The starting design is a 71-residue minibinder that lays its first strand along a strand of the target, a bacterial ABM domain-containing protein. Its helix lies beside this pairing, and its other two strands reach neighbouring parts of the target's sheet. All structures and binding effects described here come from a prediction model, and none from an experiment.

Target sequence: MSYKVVLVFDLVQGMADEELRRSQEDGSFPNLLAAQPGFREFELVKVNESKTLSIQTWETEKDWWQALETVRQQAASTAADPPRENILISRDFLGGWVKAHRAVGG

Starting binder: SEEEIEEEEEKIFDEIAEEAVKNGNKAEFLELERKDGDKEYLVFFLIVENPNGEKEILGIDEYELEEEEEQ

Co-folded model of the target and the binder:
Amino acid sequence: MSYKVVLVFDLVQGMADEELRRSQEDGSFPNLLAAQPGFREFELVKVNESKTLSIQTWETEKDWWQALETVRQQAASTAADPPRENILISRDFLGGWVKAHRAVGG
Amino acid sequence: SEEEIEEEEEKIFDEIAEEAVKNGNKAEFLELERKDGDKEYLVFFLIVENPNGEKEILGIDEYELEEEEEQ
Repeated sequence: MSYKVVLVFDLVQGMADEELRRSQEDGSFPNLLAAQPGFREFELVKVNESKTLSIQTWETEKDWWQALETVRQQAASTAADPPRENILISRDFLGGWVKAHRAVGG
Repeated sequence: SEEEIEEEEEKIFDEIAEEAVKNGNKAEFLELERKDGDKEYLVFFLIVENPNGEKEILGIDEYELEEEEEQ
């Protein structure tokens, strides 16, 4: 049974491409998560110019929560570059066990 | 009930997905069961991919499952 994490990011208008670019940098949150035990897949989706979404697949929910704790500690200990303009307005977490995943119409 | 929610959401998203497919896109339905403390939720996503390979979320719904379903 796999576990999926969906994060929905509401951003300053026009910043979706910048958020995607930041997400691909070395040391970014997605790349740090991808190095953790149990990680399977990470997908970044641009919804519009002010909203992005990530879908992550983990072997188990426990692996996800453990990875999140580890990465938070890594970020705190590896001092980030100088502060950048904050483009994040809000973030929603929607994650769970896959009950169904199917193509429609196609 | 959980089954009623799942059936209704599948019907709604299938209708939207069929329109997207008619317009030349691919569609995927994703259903998750989420647990937050003592509460459980069903979360539904409709993901559409256009012919250029760009993906979009057309629908996100979340329902809290009520404990009254225990007999």

Binder residues 27, 29, 31 and 33 form backbone hydrogen bonds along the target's Trp97 to Val104, while Leu30 and Leu32 pack against target Lys4 and Val98. Each round makes substitutions in the incumbent, the best binder so far, and is judged against it. The partners named for each binder residue belong to the target.

## Round 1: The pairing strand

Problem: Binder Phe29 packs against target Arg102, Glu31 against Lys99 and Ala100, and Glu33 against Lys99. What does Phe29→Leu + Glu31→Ile + Glu33→Tyr do?

Solution: It comes out ahead in the prediction and becomes the incumbent. All three positions keep their backbone bonds, though only Ile31 retains its packing. Isoleucine and tyrosine favor strands more than glutamate does, which may steady the paired edge.

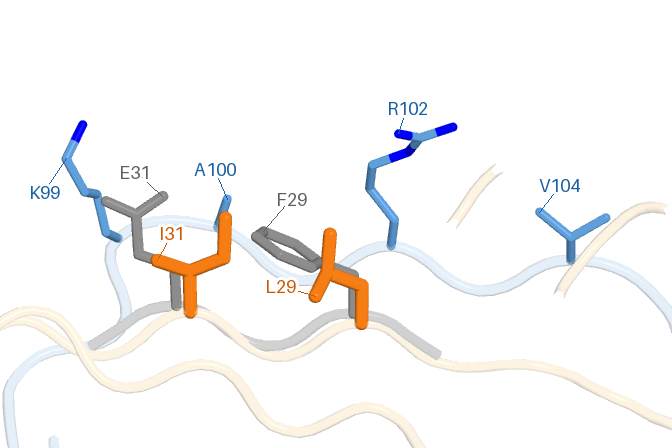
Glu31→Ile and Phe29→Leu beside target Lys99, Ala100, Arg102 and Val104, with old side chains gray, new ones orange and target residues blue. The close-ups each come from a single predicted structure, whose polar contacts are dashed; the text follows the consensus of the predictions, so the two can differ.

## Round 2: Both ends of the helix

Problem: Binder Glu2 forms a salt bridge with target Lys99, and Val21 grazes Val104 and Gly105. How does Glu2→Leu + Val21→Leu fare?

Solution: The pair is predicted to be tolerated, without gain, so the incumbent stays. Leu2 packs against Lys99 and Leu21 against Val104, perhaps offsetting the lost charge pair.

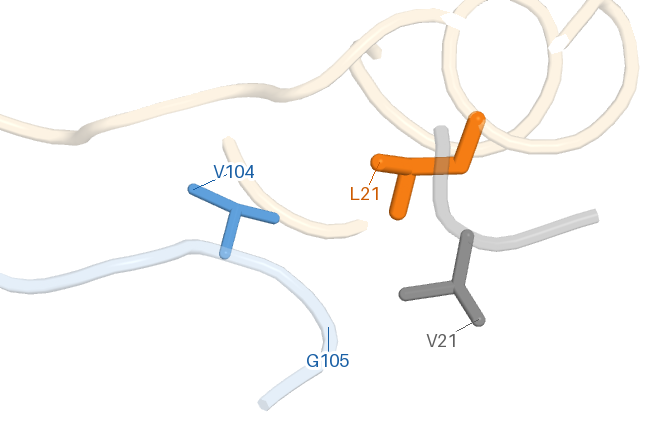
Val21→Leu near target Val104 and Gly105.

## Round 3: Helix and first strand

Problem: Binder Phe13 rests on target Arg102 and Val104, Leu32 on Lys4, Gly95, Gly96 and Val98, and Arg34 on Phe93 and Gly95. What follows from Phe13→Ile + Leu32→Val + Arg34→Phe?

Solution: The variant comes out behind in the prediction and is dropped. Its placement is too uncertain to read contacts, though the smaller side chains at 13 and 32 may leave gaps.

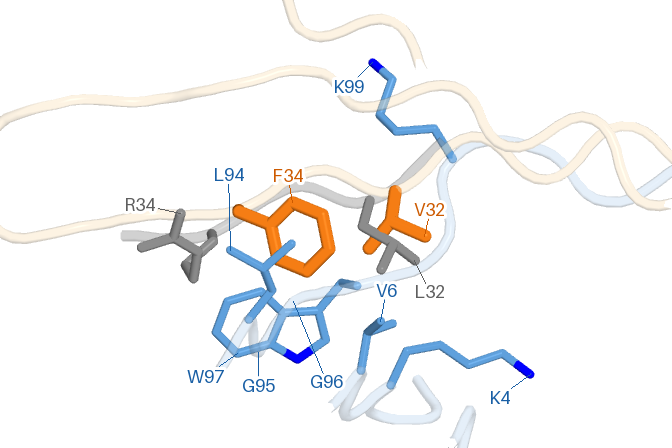
Leu32→Val and Arg34→Phe near target Lys4, Leu94, Gly95 and Gly96.

## Round 4: Positions 6, 27 and 32

Problem: Binder Glu6 makes a salt bridge with target Lys99, Ala27 bonds to Val104's backbone, and Leu32 covers the patch around Val98. What about Glu6→Leu + Ala27→Met + Leu32→Gln?

Solution: The set is predicted to be severely damaging and is discarded. No reliable pose emerges. Leucine cannot keep the salt bridge, and polar glutamine probably suits the patch poorly, but the blame cannot be divided.

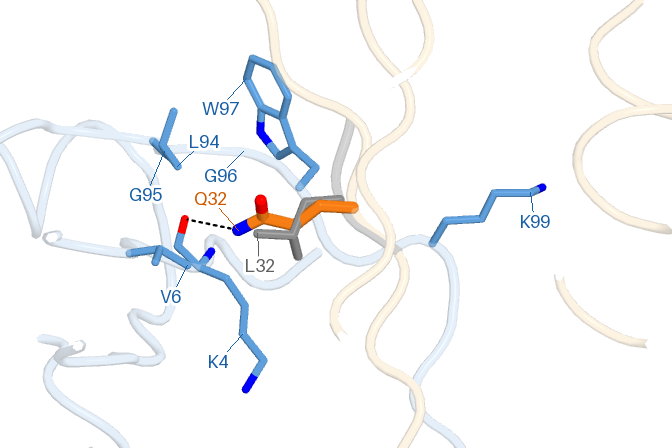
Leu32→Gln near target Lys4, Val6, Gly95 and Gly96.

## Round 5: Three polar residues

Problem: Binder Glu28 hydrogen-bonds to target His101, while Glu9 and Lys35 have no consistent partner. Does Glu9→Gln + Glu28→Ser + Lys35→Arg matter?

Solution: The modelled interface holds level, and the incumbent remains. Ser28 only brushes His101 to Ala103, Arg35 skims Trp97, and Gln9 finds no partner. The bond from Glu28 appears dispensable.

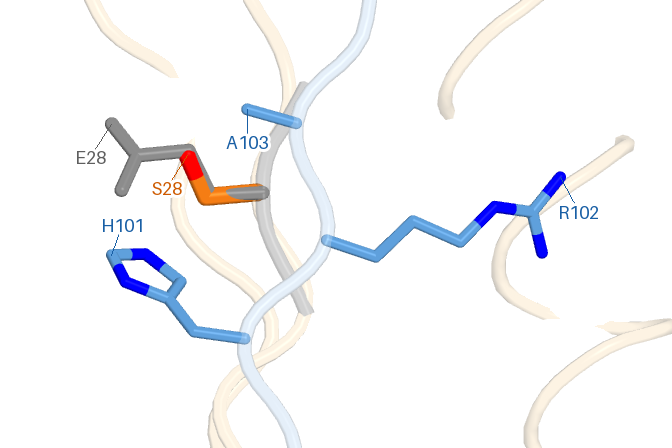
Glu28→Ser beside target His101, Arg102 and Ala103.

## Round 6: Positions 17 and 62

Problem: Binder Ala17 packs against target Val104, and Glu62 lightly meets Leu94. What is the effect of Ala17→Trp + Glu62→Leu?

Solution: The modelled interface deteriorates, and neither substitution is kept. The binder cannot be placed with confidence. Tryptophan may be too large where the helix meets Val104.

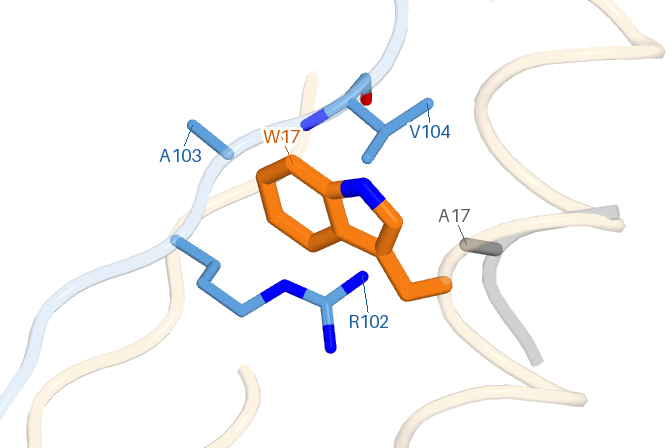
Ala17→Trp near target Arg102, Ala103 and Val104, with the variant laid onto the earlier design's pose.

## Round 7: Three amides

Problem: Binder Phe13 touches target Arg102 and Val104, Arg34 touches Phe93 and Gly95, and Lys55 has a salt bridge to Glu43. How does Phe13→Gln + Arg34→Asn + Lys55→Asn compare?

Solution: It falls far behind in the prediction, without a dependable pose, and is set aside. Giving up an aromatic ring and a charge pair together plausibly costs support at separate sites.

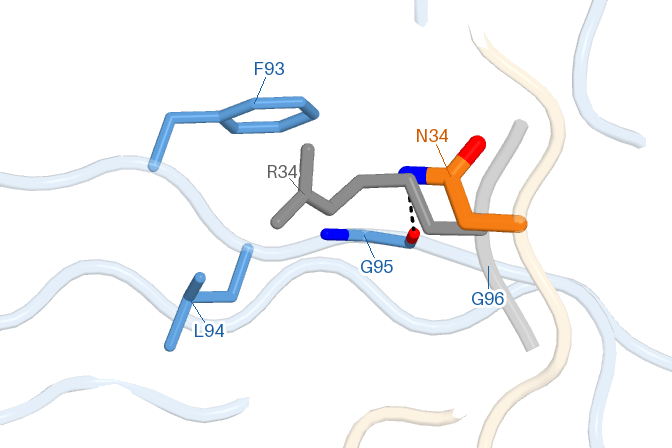
Arg34→Asn beside target Phe93, Leu94, Gly95 and Gly96.

## Round 8: First and third strands

Problem: Binder Arg34 lies against target Phe93 and Gly95, and Ile57 against Val45. What happens with Arg34→His + Ile57→Leu?

Solution: The modelled interface improves greatly, making this the incumbent. His34 packs on Leu94 and hydrogen-bonds to Gly95's backbone. Leu57 packs on Val47, and both it and binder Lys55 now bond to the backbone of target Lys46. This second stretch of strand pairing probably helps anchor the binder, although neither substitution is tested alone.

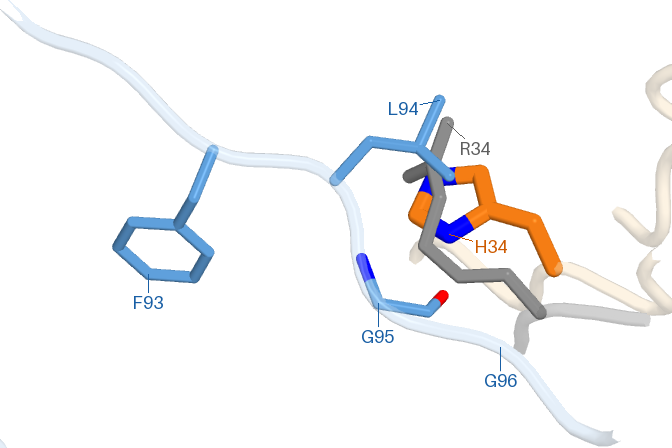
Arg34→His beside target Phe93, Leu94, Gly95 and Gly96.

## Round 9: Positions 27 and 42

Problem: Binder Ala27 pairs with target Val104 through the backbone, and Leu42 has no regular partner. Where does Ala27→Met + Leu42→Lys lead?

Solution: Heavy damage is predicted, so the incumbent stands. Met27 keeps the backbone bond, but Lys42 sits close to target Lys99, and binder Glu2 loses its salt bridge there. Repulsion between the lysines is a likely contributor. Methionine may also crowd the helix, since binder Ala17 loses contact with Val104.

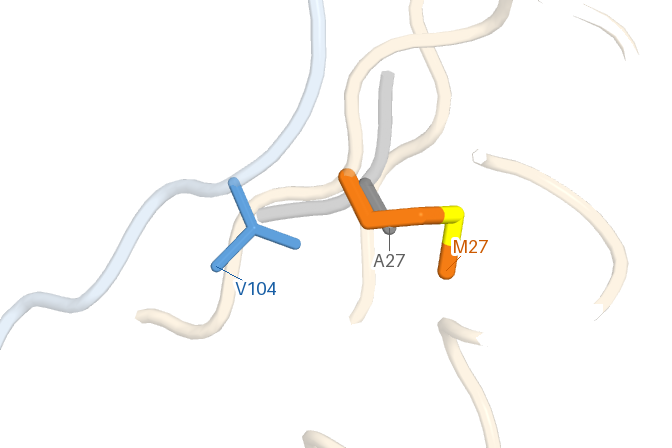
Ala27→Met beside target Val104.

## Round 10: Positions 10 and 39

Problem: Binder Glu10 packs against target Arg102 and forms a salt bridge with it, while Lys39 has no steady partner. What comes of Glu10→Thr + Lys39→Arg?

Solution: The pair is predicted to be advantageous and is carried forward. Thr10 hydrogen-bonds to Arg102, and Arg39 remains unengaged. Along the helix, Asp14 gains a bond to target Gly105's backbone, and Glu18 and Val21 pack against that glycine. The shorter threonine may let the helix settle onto the target's tail.

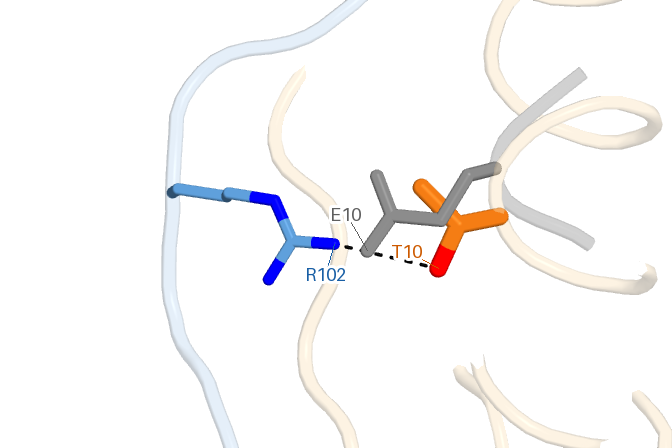
Glu10→Thr beside target Arg102.

## Round 11: Positions 30 and 43

Problem: Binder Leu30 nestles among target Lys4, Val98 and His101, and Val43 grazes Leu94. What does Leu30→Met + Val43→Leu bring?

Solution: This variant comes out far behind in the prediction and is not kept. Met30 exchanges Val98 for target Ile55, Leu43 packs on Leu94, and binder Leu32 loses Gly96. Branched leucine may fit position 30 better than flexible methionine, but the contacts do not explain so large a drop.

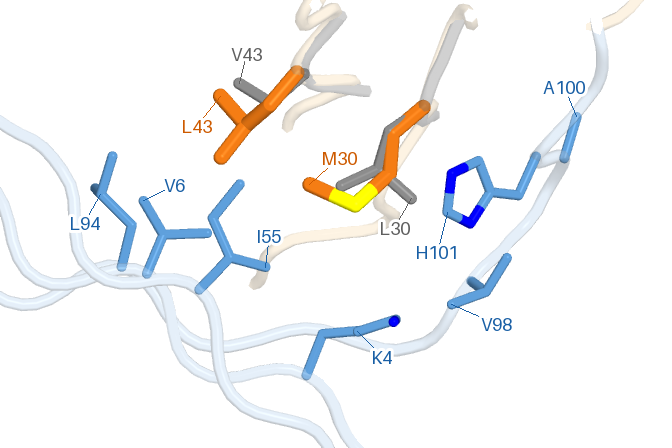
Leu30→Met and Val43→Leu near target Lys4, Ile55, Leu94, Val98 and His101.

## Round 12: Three starting residues

Problem: Binder Leu29 now packs on target Val104, Tyr33 on Trp97, and His34 on Leu94 while bonding to Gly95. What if Leu29→Phe + Tyr33→Glu + His34→Arg restores the originals?

Solution: The modelled interface deteriorates, so the reversal is dropped. Phe29 packs on Arg102 instead of Val104, Glu33 loses the packing on Trp97, and Arg34 lacks the Gly95 bond. The helix bonds from Thr10 and Asp14 to Arg102 and Gly105 also vanish. These losses probably add up.

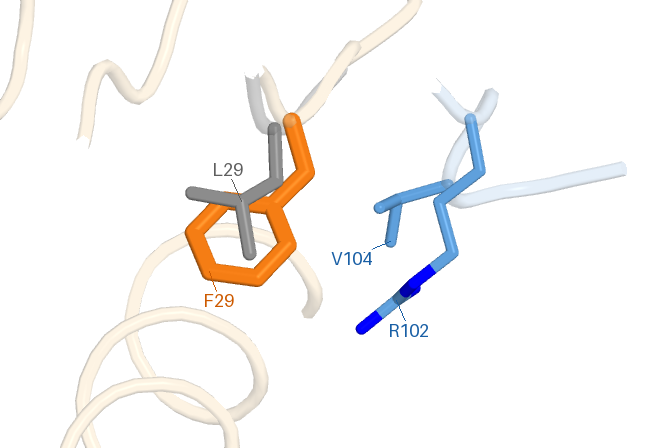
Leu29→Phe near target Arg102 and Val104.

## Round 13: Positions 10 and 35

Problem: Binder Thr10 hydrogen-bonds to target Arg102, and Lys35 has no lasting contact. How does Thr10→Glu + Lys35→Arg perform?

Solution: It is predicted to be damaging, and the incumbent holds. Glu10 regains its salt bridge, but Asp14, Glu18 and Val21 all lose target Gly105. Arg35 has no steady partner and was tolerated in round 5, so position 10 is the likelier cause. A salt bridge can apparently be worth less than the contacts it displaces.

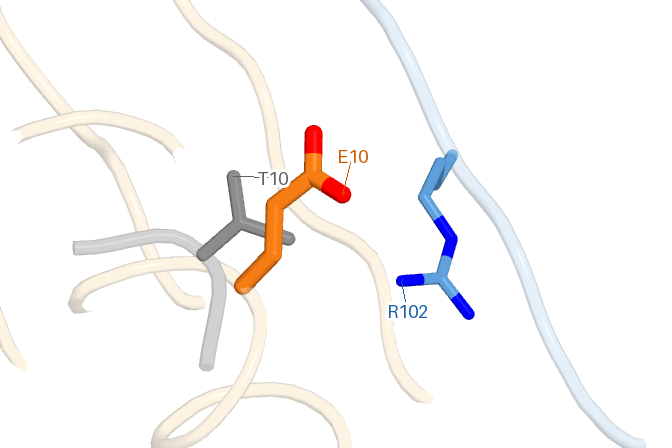
Thr10→Glu beside target Arg102.

## Round 14: Positions 31 and 55

Problem: Binder Ile31 pairs with and packs against target Lys99 and Ala100, while Lys55 engages Glu43, Val45 and the Lys46 backbone. What results from Ile31→Arg + Lys55→Ile?

Solution: The modelled interface deteriorates sharply, leaving no trustworthy pose, and the variant is discarded. Arginine would bring positive charge near Lys99 and Arg102, and isoleucine cannot form a salt bridge with Glu43. Either could be responsible.

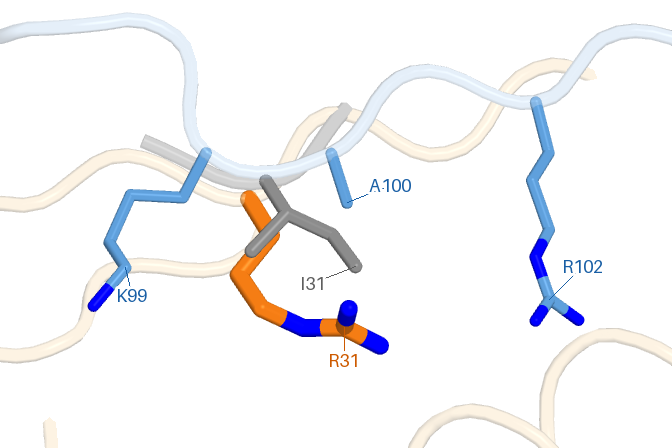
Ile31→Arg near target Lys99, Ala100 and Arg102.

## Round 15: Around target His101

Problem: Binder Glu28 hydrogen-bonds to target His101, and Leu30 packs against Lys4, Val98 and His101. How does Glu28→Thr + Leu30→Ser turn out?

Solution: The prediction puts it far behind the incumbent, which stays. Thr28 packs on His101, and Ser30 hydrogen-bonds to it but loses all of leucine's packing. Since replacing Glu28 was tolerated in round 5, the underfilled space at position 30 is the stronger suspect.

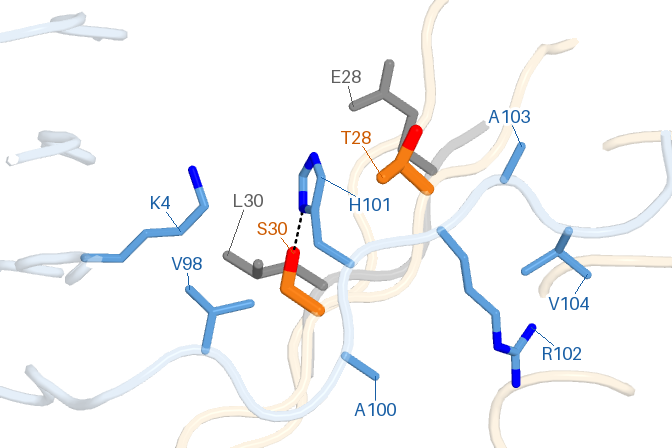
Leu30→Ser and Glu28→Thr near target Lys4, Val98 and His101.

## Round 16: Positions 27 and 57

Problem: Binder Ala27 pairs with and packs on target Val104, while Leu57 bonds to Lys46's backbone and packs on Val47. What does Ala27→Ile + Leu57→Glu change?

Solution: The pair is predicted to be highly damaging and is not adopted. Both backbone bonds survive, but Glu57 sets a charge against target Val45 and Val47, which is probably costly. Ile27 no longer packs on Val104 and the helix loses its main Gly105 contacts, again suggesting limited room at position 27.

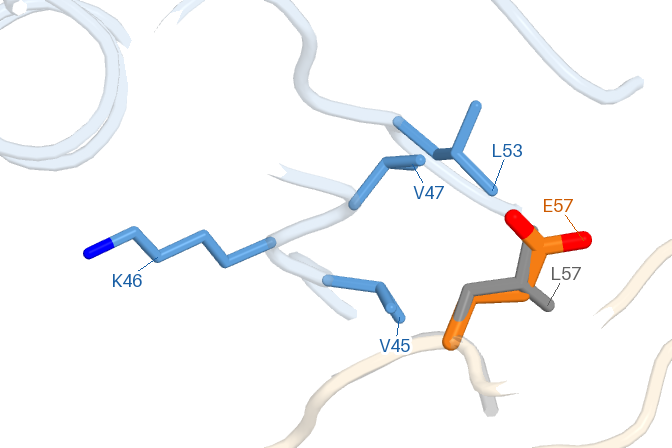
Leu57→Glu near target Val45, Lys46, Val47 and Leu53.

## Round 17: Two threonines

Problem: Binder Leu30 packs against target Lys4, Val98 and His101, and Ile31 against Lys99 and Ala100. What is the outcome of Leu30→Thr + Ile31→Thr?

Solution: It comes out far behind in the prediction and is dropped. Thr30 touches Lys4 and hydrogen-bonds to His101 but misses Val98. Thr31 keeps its backbone bonds yet loses the packing on Ala100. Threonine suits strands, so the missing nonpolar bulk is the more plausible explanation.

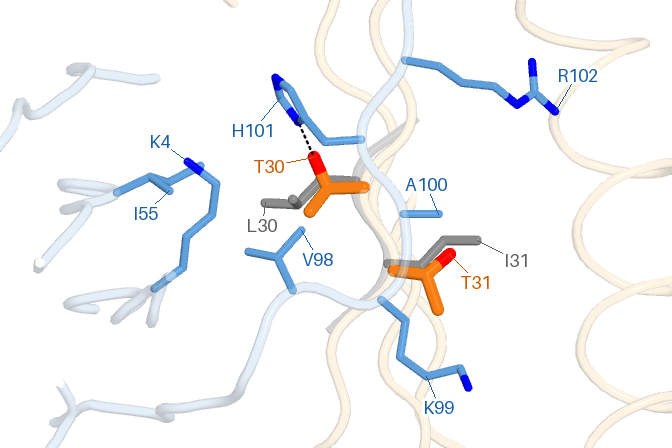
Ile31→Thr and Leu30→Thr near target Lys4, Val98, Lys99, Ala100 and His101.

## What the predictions favor

The best design overall comes from round 10 and carries Glu10→Thr + Phe29→Leu + Glu31→Ile + Glu33→Tyr + Arg34→His + Lys39→Arg + Ile57→Leu. It comes out far ahead of the start in the prediction, with a confidently modelled interface.

Final binder: SEEEIEEEETKIFDEIAEEAVKNGNKAELLILYHKDGDREYLVFFLIVENPNGEKELLGIDEYELEEEEEQ

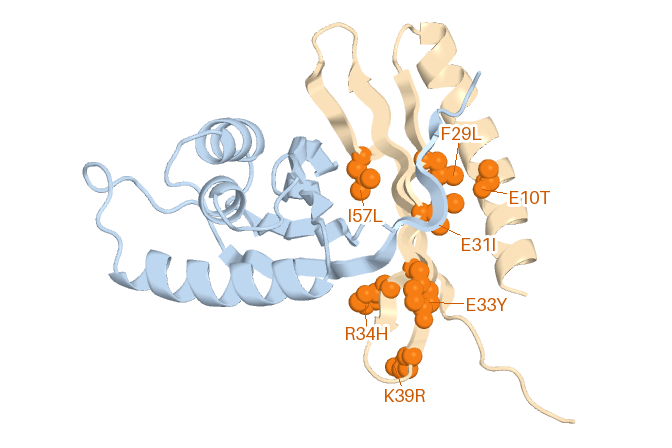
The whole final complex, with the target pale blue, the binder pale orange and the side chains that differ from the start as orange spheres.

The predictions favor a binder strand paired along target Trp97 to Val104, with branched nonpolar side chains at its centre. Binder Leu30 and Leu32 cover target Lys4 and Val98, and Ile31 covers Lys99 and Ala100. Around them, Leu29 meets Val104, Tyr33 meets Trp97, and His34 bonds to Gly95.

They also favor a second backbone pairing at target Lys46, with binder Lys55 offering positive charge to Glu43 and Leu57 a nonpolar surface to Val47. On the helix, short, polar Thr10 beside target Arg102 goes with contacts to Gly105, while small residues at binder positions 17 and 27 suit Val104.

Because substitutions come in groups, each caution is an inference. The predictions argue against small or polar residues at binder positions 30 to 32, methionine at 30, bulk at 17 or 27, negative charge at 57, removing Phe13 or Lys55, and adding positive charge near target Lys99.